# Recognition of a Pichia GSKIP domain-containing protein by a nanobody

The target was a GSKIP domain-containing protein from Pichia.

Target sequence: MSEVFCLKEYQFIVDNYTKLKYLEPLITKIELVKSDHSSSHLKVTWIEQVSERVFVDHEGWYVNPSEKYPTFEALAMKRSGGYHVKWGEALTERLNELDQLESD

Starting nanobody: QVQLQESGGGLVAAGGSLRLSCAASGNIFNISLMGWYRQAPGKERELVASIANFDTTNYADSVKGRFTISRDNAKNTVYLAMASLKPEDTAVYYCAALKVPILTSRNPGTEATAYWGQGTQVTVSS

Computed backbone of the complex, before any changes:
Amino acid sequence: MSEVFCLKEYQFIVDNYTKLKYLEPLITKIELVKSDHSSSHLKVTWIEQVSERVFVDHEGWYVNPSEKYPTFEALAMKRSGGYHVKWGEALTERLNELDQLESD
Amino acid sequence: QVQLQESGGGLVAAGGSLRLSCAASGNIFNISLMGWYRQAPGKERELVASIANFDTTNYADSVKGRFTISRDNAKNTVYLAMASLKPEDTAVYYCAALKVPILTSRNPGTEATAYWGQGTQVTVSS
């Protein structure tokens, strides 16, 4: 998988969690770390206040390369119990927002 | 385009039970949340229960312990089991579904979209 493709995947995740209000509460901080000496990655601080390096390749998303997940959300569910708990709440809040807009 | 069809509403005595069903059809991939809302006469529509992909559930405080939401993925159907019904549960119950963007680099700008059923009446007599 090319470095350009991985960087695009990382940037898309960063954009979602920094620009979409209903997703912001799921993760404390997320940033793309570009490196000339090693693979680029995401530095993710979970709501438990623990930071991890998150990678993507053609087999999926991982913290540990022996355990890869098909989506970033699947990885986050495994790595952060708080993310799992808040996932349904975040989606429900978004649906409530859309309900209010449609009632106009 | 997603179509939602509710069933199972009706008239029931206080203390009784009902089970609502909501079948989803059409372009149903990427539905990330399904749920039930209700609207009583003269009131705003309010969340009753929801179930997300990854199976986390949420309930309004007024129904906790009495209502249970569940999903049958093979049938693309969500259920609301309602027990210990009270006259204040009387409302039109609406099924809702939410699609959110798939997290991929290839789907920029796709916004969350909500779909609503036509509603089913639940009436609880005292």

However plausible they seem, the structures and binding effects described here were computed, not measured.

## CDR3 and the target's C-terminal helix

The first mutant, A96R in the nanobody's CDR3, was expected to enhance affinity. Alanine had only grazed target L95, whereas arginine lay against it and formed a salt bridge with target D99. Its long hydrocarbon stem and charged tip probably suited these neighboring nonpolar and acidic residues. The binder's framework meanwhile gave up the links from Y37, R45 and L47 to target N96, D99 and T92, respectively. This mutant became the parent, the design on which further mutations were made and judged.

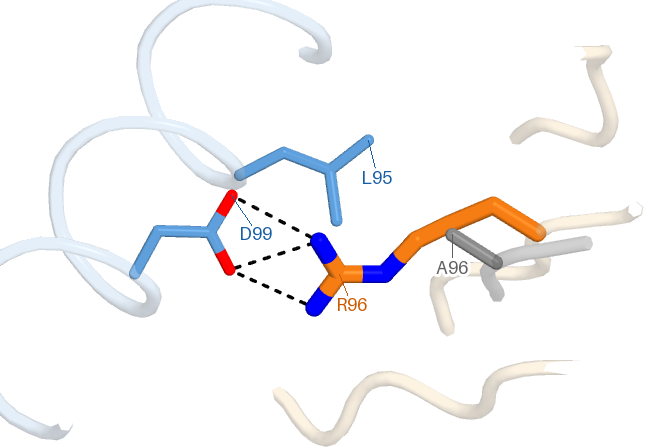
A96R beside target L95 and D99, with the old side chain in gray, the new one in orange and target residues in blue. Only one of the repeated predictions is pictured each time, with dashes for its possible hydrogen bonds; some don't hold up in repeat predictions, and the text doesn't count them.

## The three loops along the helical face

Combining L33V in CDR1 with R106Y in CDR3 made binding far less likely, by the model. In the parent, binder L33 had rested on target L91, and binder R106 on target F5. The mutant could not be placed reliably, so its contacts offered no explanation and neither mutation could be singled out.

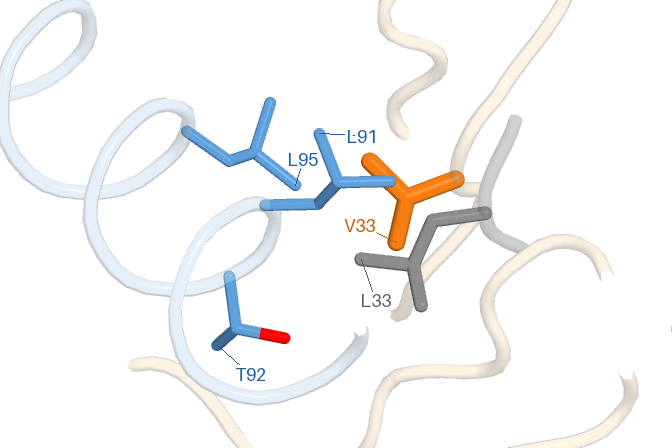
L33V near target L91, T92 and L95.

The CDR2 mutant F54Y with T56S ranked about level with the parent, which was retained. Tyrosine kept the packing against target A74 and M77 and the backbone hydrogen bond to H84, but lost contact with W87. Serine, which has threonine's hydroxyl without its methyl, still bonded to the backbone of target G88 but no longer leaned on H84.

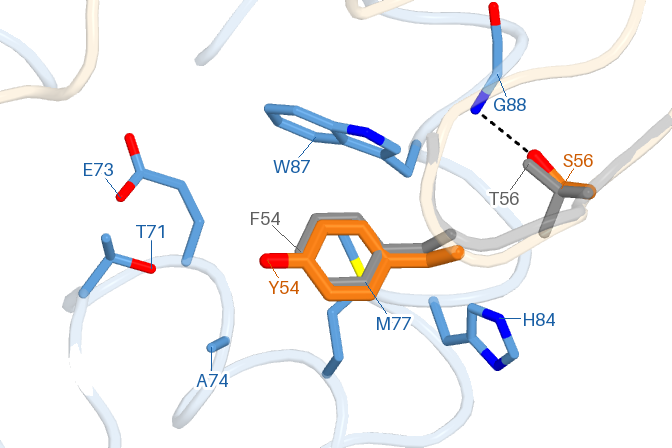
F54Y and T56S among target A74, M77, H84, W87 and G88.

The calculation strongly disfavored F54L in CDR2 together with L103Y in CDR3. Both parent residues had been well surrounded, F54 by target A74, M77 and W87, and L103 by target F12, I13, N16, Y17 and E73. No dependable arrangement emerged for the mutant, leaving each mutation's share unclear.

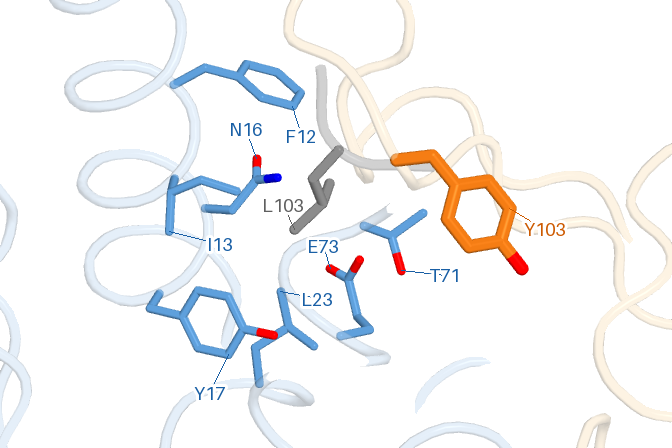
L103Y among target F12, I13, N16, Y17 and E73.

With R106T in CDR3, the modelled interaction got weaker. Arginine had lain against target F5, while threonine found no lasting partner, and the nearby hydrogen bond from binder T104 to target E9 disappeared. A long, positive side chain may have fitted this aromatic and acidic patch better than a short, neutral one.

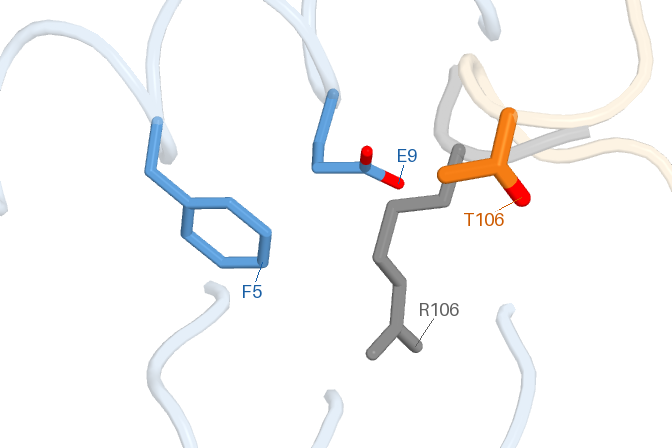
R106T beside target F5 and E9.

Pairing F54Y with the CDR3 mutation T104S left predicted affinity essentially unchanged, and neither was adopted. This time tyrosine touched target M77 and W87 but not A74, while keeping the backbone bond to H84. Serine preserved the hydrogen bond to target E9, suggesting that the hydroxyl was the useful part of binder T104.

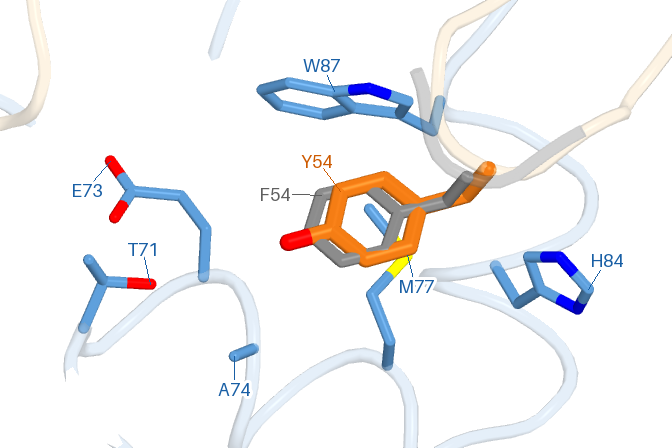
F54Y with target A74, M77, H84 and W87.

## CDR1 and the base of CDR3 opposite the target's leucines

A114L, at the end of CDR3, ranked worse than the parent. Alanine had just brushed target L95 and L98, and leucine pressed against both as well as D99. Binder Y37 and S50 also regained hydrogen bonds to target N96 and T92, and binder R45 its salt bridge to target D99. These gains did not explain the result, a reminder that added contacts need not improve a design.

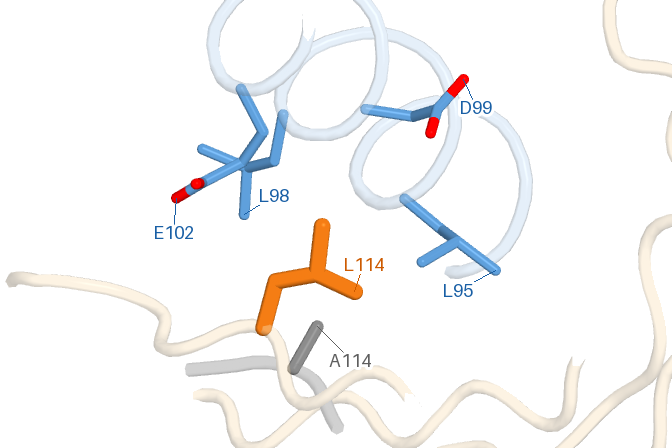
A114L facing target L95, L98, D99 and E102.

L33I in CDR1 with T113V in CDR3 was expected to reduce affinity greatly. Isoleucine reached target T92 as well as L91, while valine lost threonine's faint contact with target L98. Binder R96 exchanged its salt bridge with target D99 for a hydrogen bond to the backbone of L95, and binder L98 and I102 came away from target L91 and T71. Those losses may have outweighed the hydrogen bonds recovered by binder Y37 and S50, though neither mutation was tested alone.

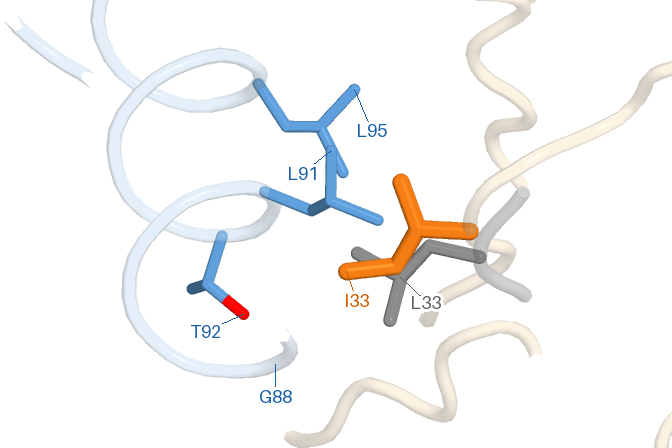
L33I next to target G88, L91, T92 and L95.

## The surfaces around target F12 and W87

The CDR3 mutation L103I was disfavored by the calculation. Isoleucine held on to target I13 and E73 but lost leucine's contacts with F12, N16 and Y17, and binder T104 no longer bonded to target E9. Since the two side chains are isomers, shape was the likely cause: isoleucine branches closer to the backbone.

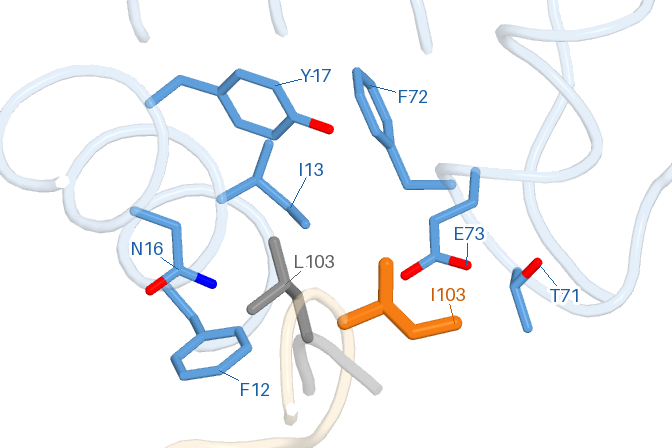
L103I among target F12, I13, N16, Y17 and E73.

The modelled interaction became much weaker with S32Y in CDR1. Tyrosine kept serine's contact with target L91 and added W87, but binder T56, V100 and L103 separated from target H84, L91 and N16, respectively. The bulky ring may have made room for itself at the expense of both other loops.

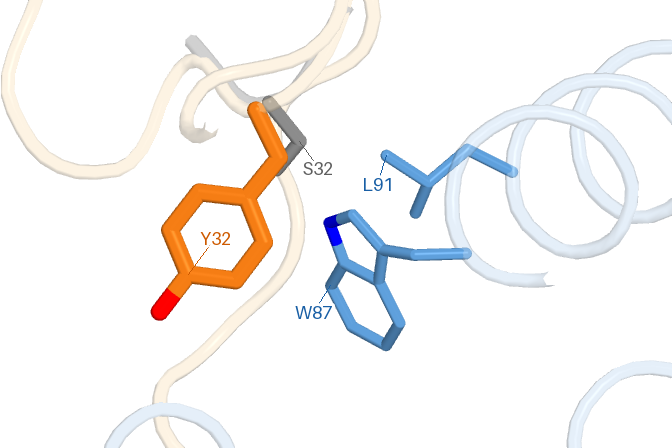
S32Y beside target W87 and L91.

L103Y on its own ranked worse. Tyrosine lay against target T71 and E73, having left the site that leucine occupied among F12, I13, N16 and Y17. Binder F54 and T104 lost their hydrogen bonds to target H84 and E9, and binder I102 its contact with target T71. Like isoleucine, the larger and more polar ring appeared unable to reproduce leucine's fit.

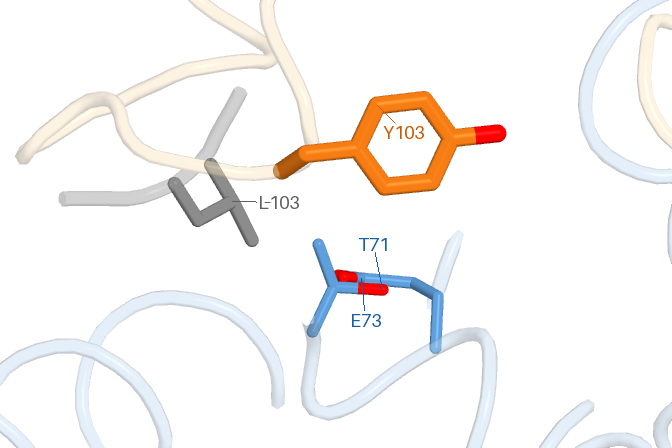
L103Y near target T71 and E73, with the old binder superposed on the new pose.

The single mutant F54L was less likely to bind, by the model. Leucine retained only target M77, giving up A74, W87 and the backbone bond to H84. A broad aromatic face apparently spanned this patch better than a smaller aliphatic group. Each half of the earlier F54L and L103Y pair was thus unfavorable by itself.

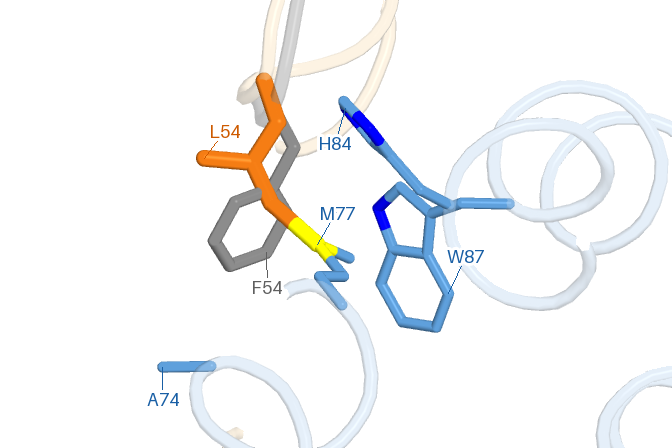
F54L among target A74, M77, H84 and W87.

## The later stretches of CDR2 and CDR3

The calculation favored N58Q in CDR2 combined with T110V in CDR3, and this mutant became the parent. Asparagine had only skimmed target G88, E89 and T92, whereas glutamine, longer by a methylene, settled against E89. Neither threonine nor valine at binder position 110 made a persistent contact. Glutamine's reach was a plausible explanation, but the two mutations were not separated.

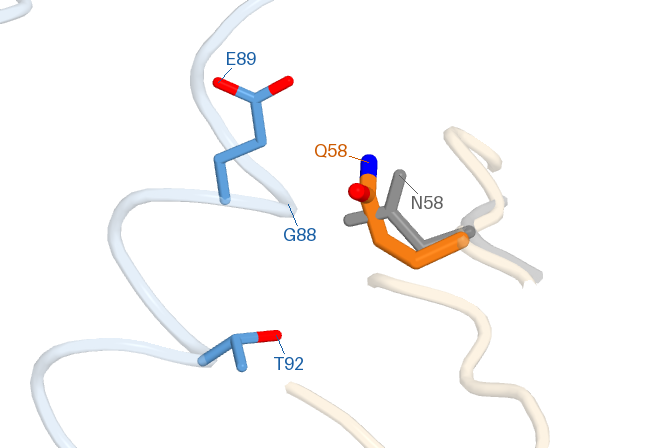
N58Q facing target G88, E89 and T92.

G109N in CDR3 strengthened the modelled interaction and was carried forward. Neither glycine nor asparagine engaged the target steadily, but the adjacent binder V110 now nestled against target F12 and L20 and made a backbone hydrogen bond to R94. Replacing a flexible glycine may have encouraged a loop shape that presented the valine to this nonpolar surface.

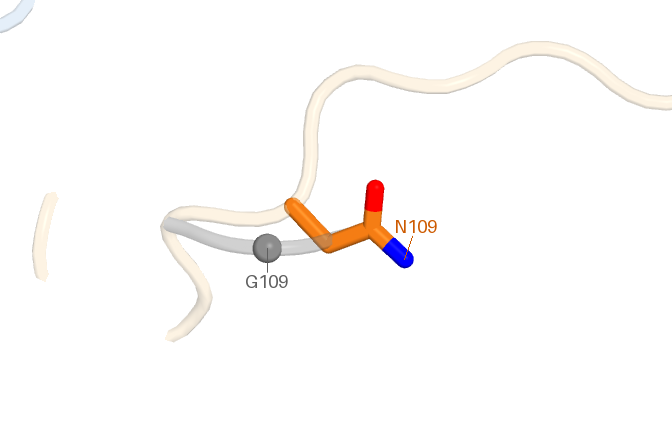
G109N, with no target residue near enough to be drawn.

## CDR1 and CDR2 around target W87 and L91

The mutant carrying S32F in CDR1 and F54W in CDR2 ranked far worse than the new parent. Binder S32 had touched target L91, and binder F54 had covered target A74, M77 and W87. The mutant's position on the target was too uncertain to show what became of these contacts.

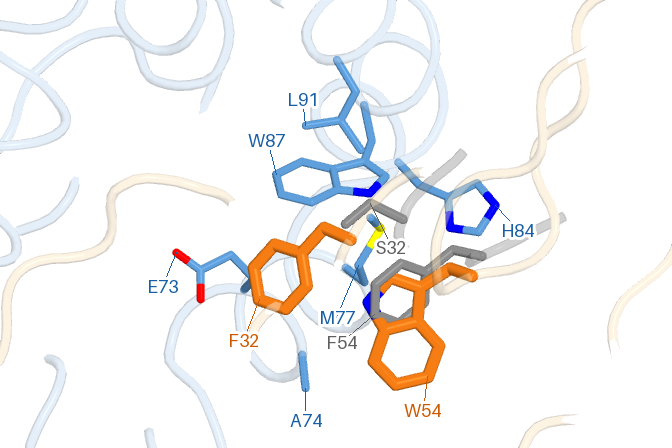
F54W and S32F with target A74, M77, H84, W87 and L91.

F54W alone was expected to leave affinity about the same, and the parent stayed. Tryptophan reproduced phenylalanine's contacts with target A74, M77 and W87 and its backbone bond to H84. This tolerance pointed to S32F as the main liability in the preceding pair, in agreement with S32Y.

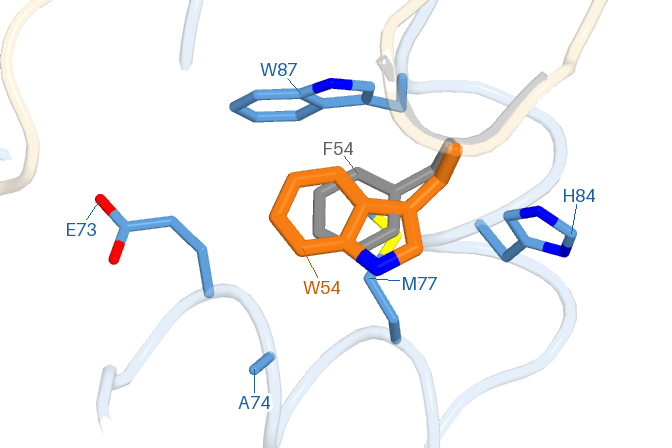
F54W among target A74, M77, H84 and W87.

## The interface as a whole

The best design carried A96R, N58Q, T110V and G109N. It ranked far better than the starting nanobody, and its interface was predicted with confidence.

Final nanobody: QVQLQESGGGLVAAGGSLRLSCAASGNIFNISLMGWYRQAPGKERELVASIANFDTTQYADSVKGRFTISRDNAKNTVYLAMASLKPEDTAVYYCRALKVPILTSRNPNVEATAYWGQGTQVTVSS

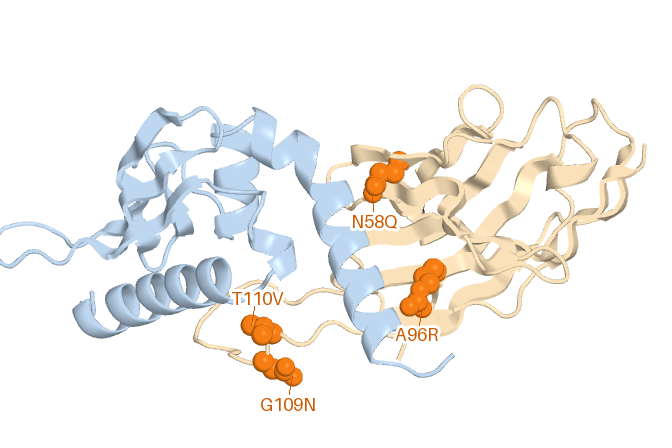
The whole final complex, with the target in pale blue, the binder in pale orange and side chains that differ from the start as orange spheres.

Along the target's C-terminal helix, the predictions favored arginine at binder position 96, lying on target L95 and pairing with D99. Binder L33, L98 and V100 supplied nonpolar cover for target L91, alongside a small residue at binder position 32. In CDR2, position 54 called for an aromatic ring against target A74, M77 and W87, with phenylalanine, tyrosine and tryptophan faring about equally. A hydroxyl at binder position 56 reached the backbone of target G88, and in the final model binder Q58 bonded to both that backbone and target T92.

At the target's N-terminal helix, the predictions preferred leucine at binder position 103. Hydroxyls at 104 and 105 and arginine at 106 complemented target E9, while binder V110 met target F12 and L20 once asparagine preceded it.

The calculations argued against large rings at binder position 32, leucine at 54 or 114, isoleucine or tyrosine at 103, and threonine at 106. Valine and isoleucine at 33 were also suspect, although each was tried only with a second mutation. Overall, the predictions favored side chains whose shape and reach left the loops well seated, and extra contact alone was no assurance of a better design.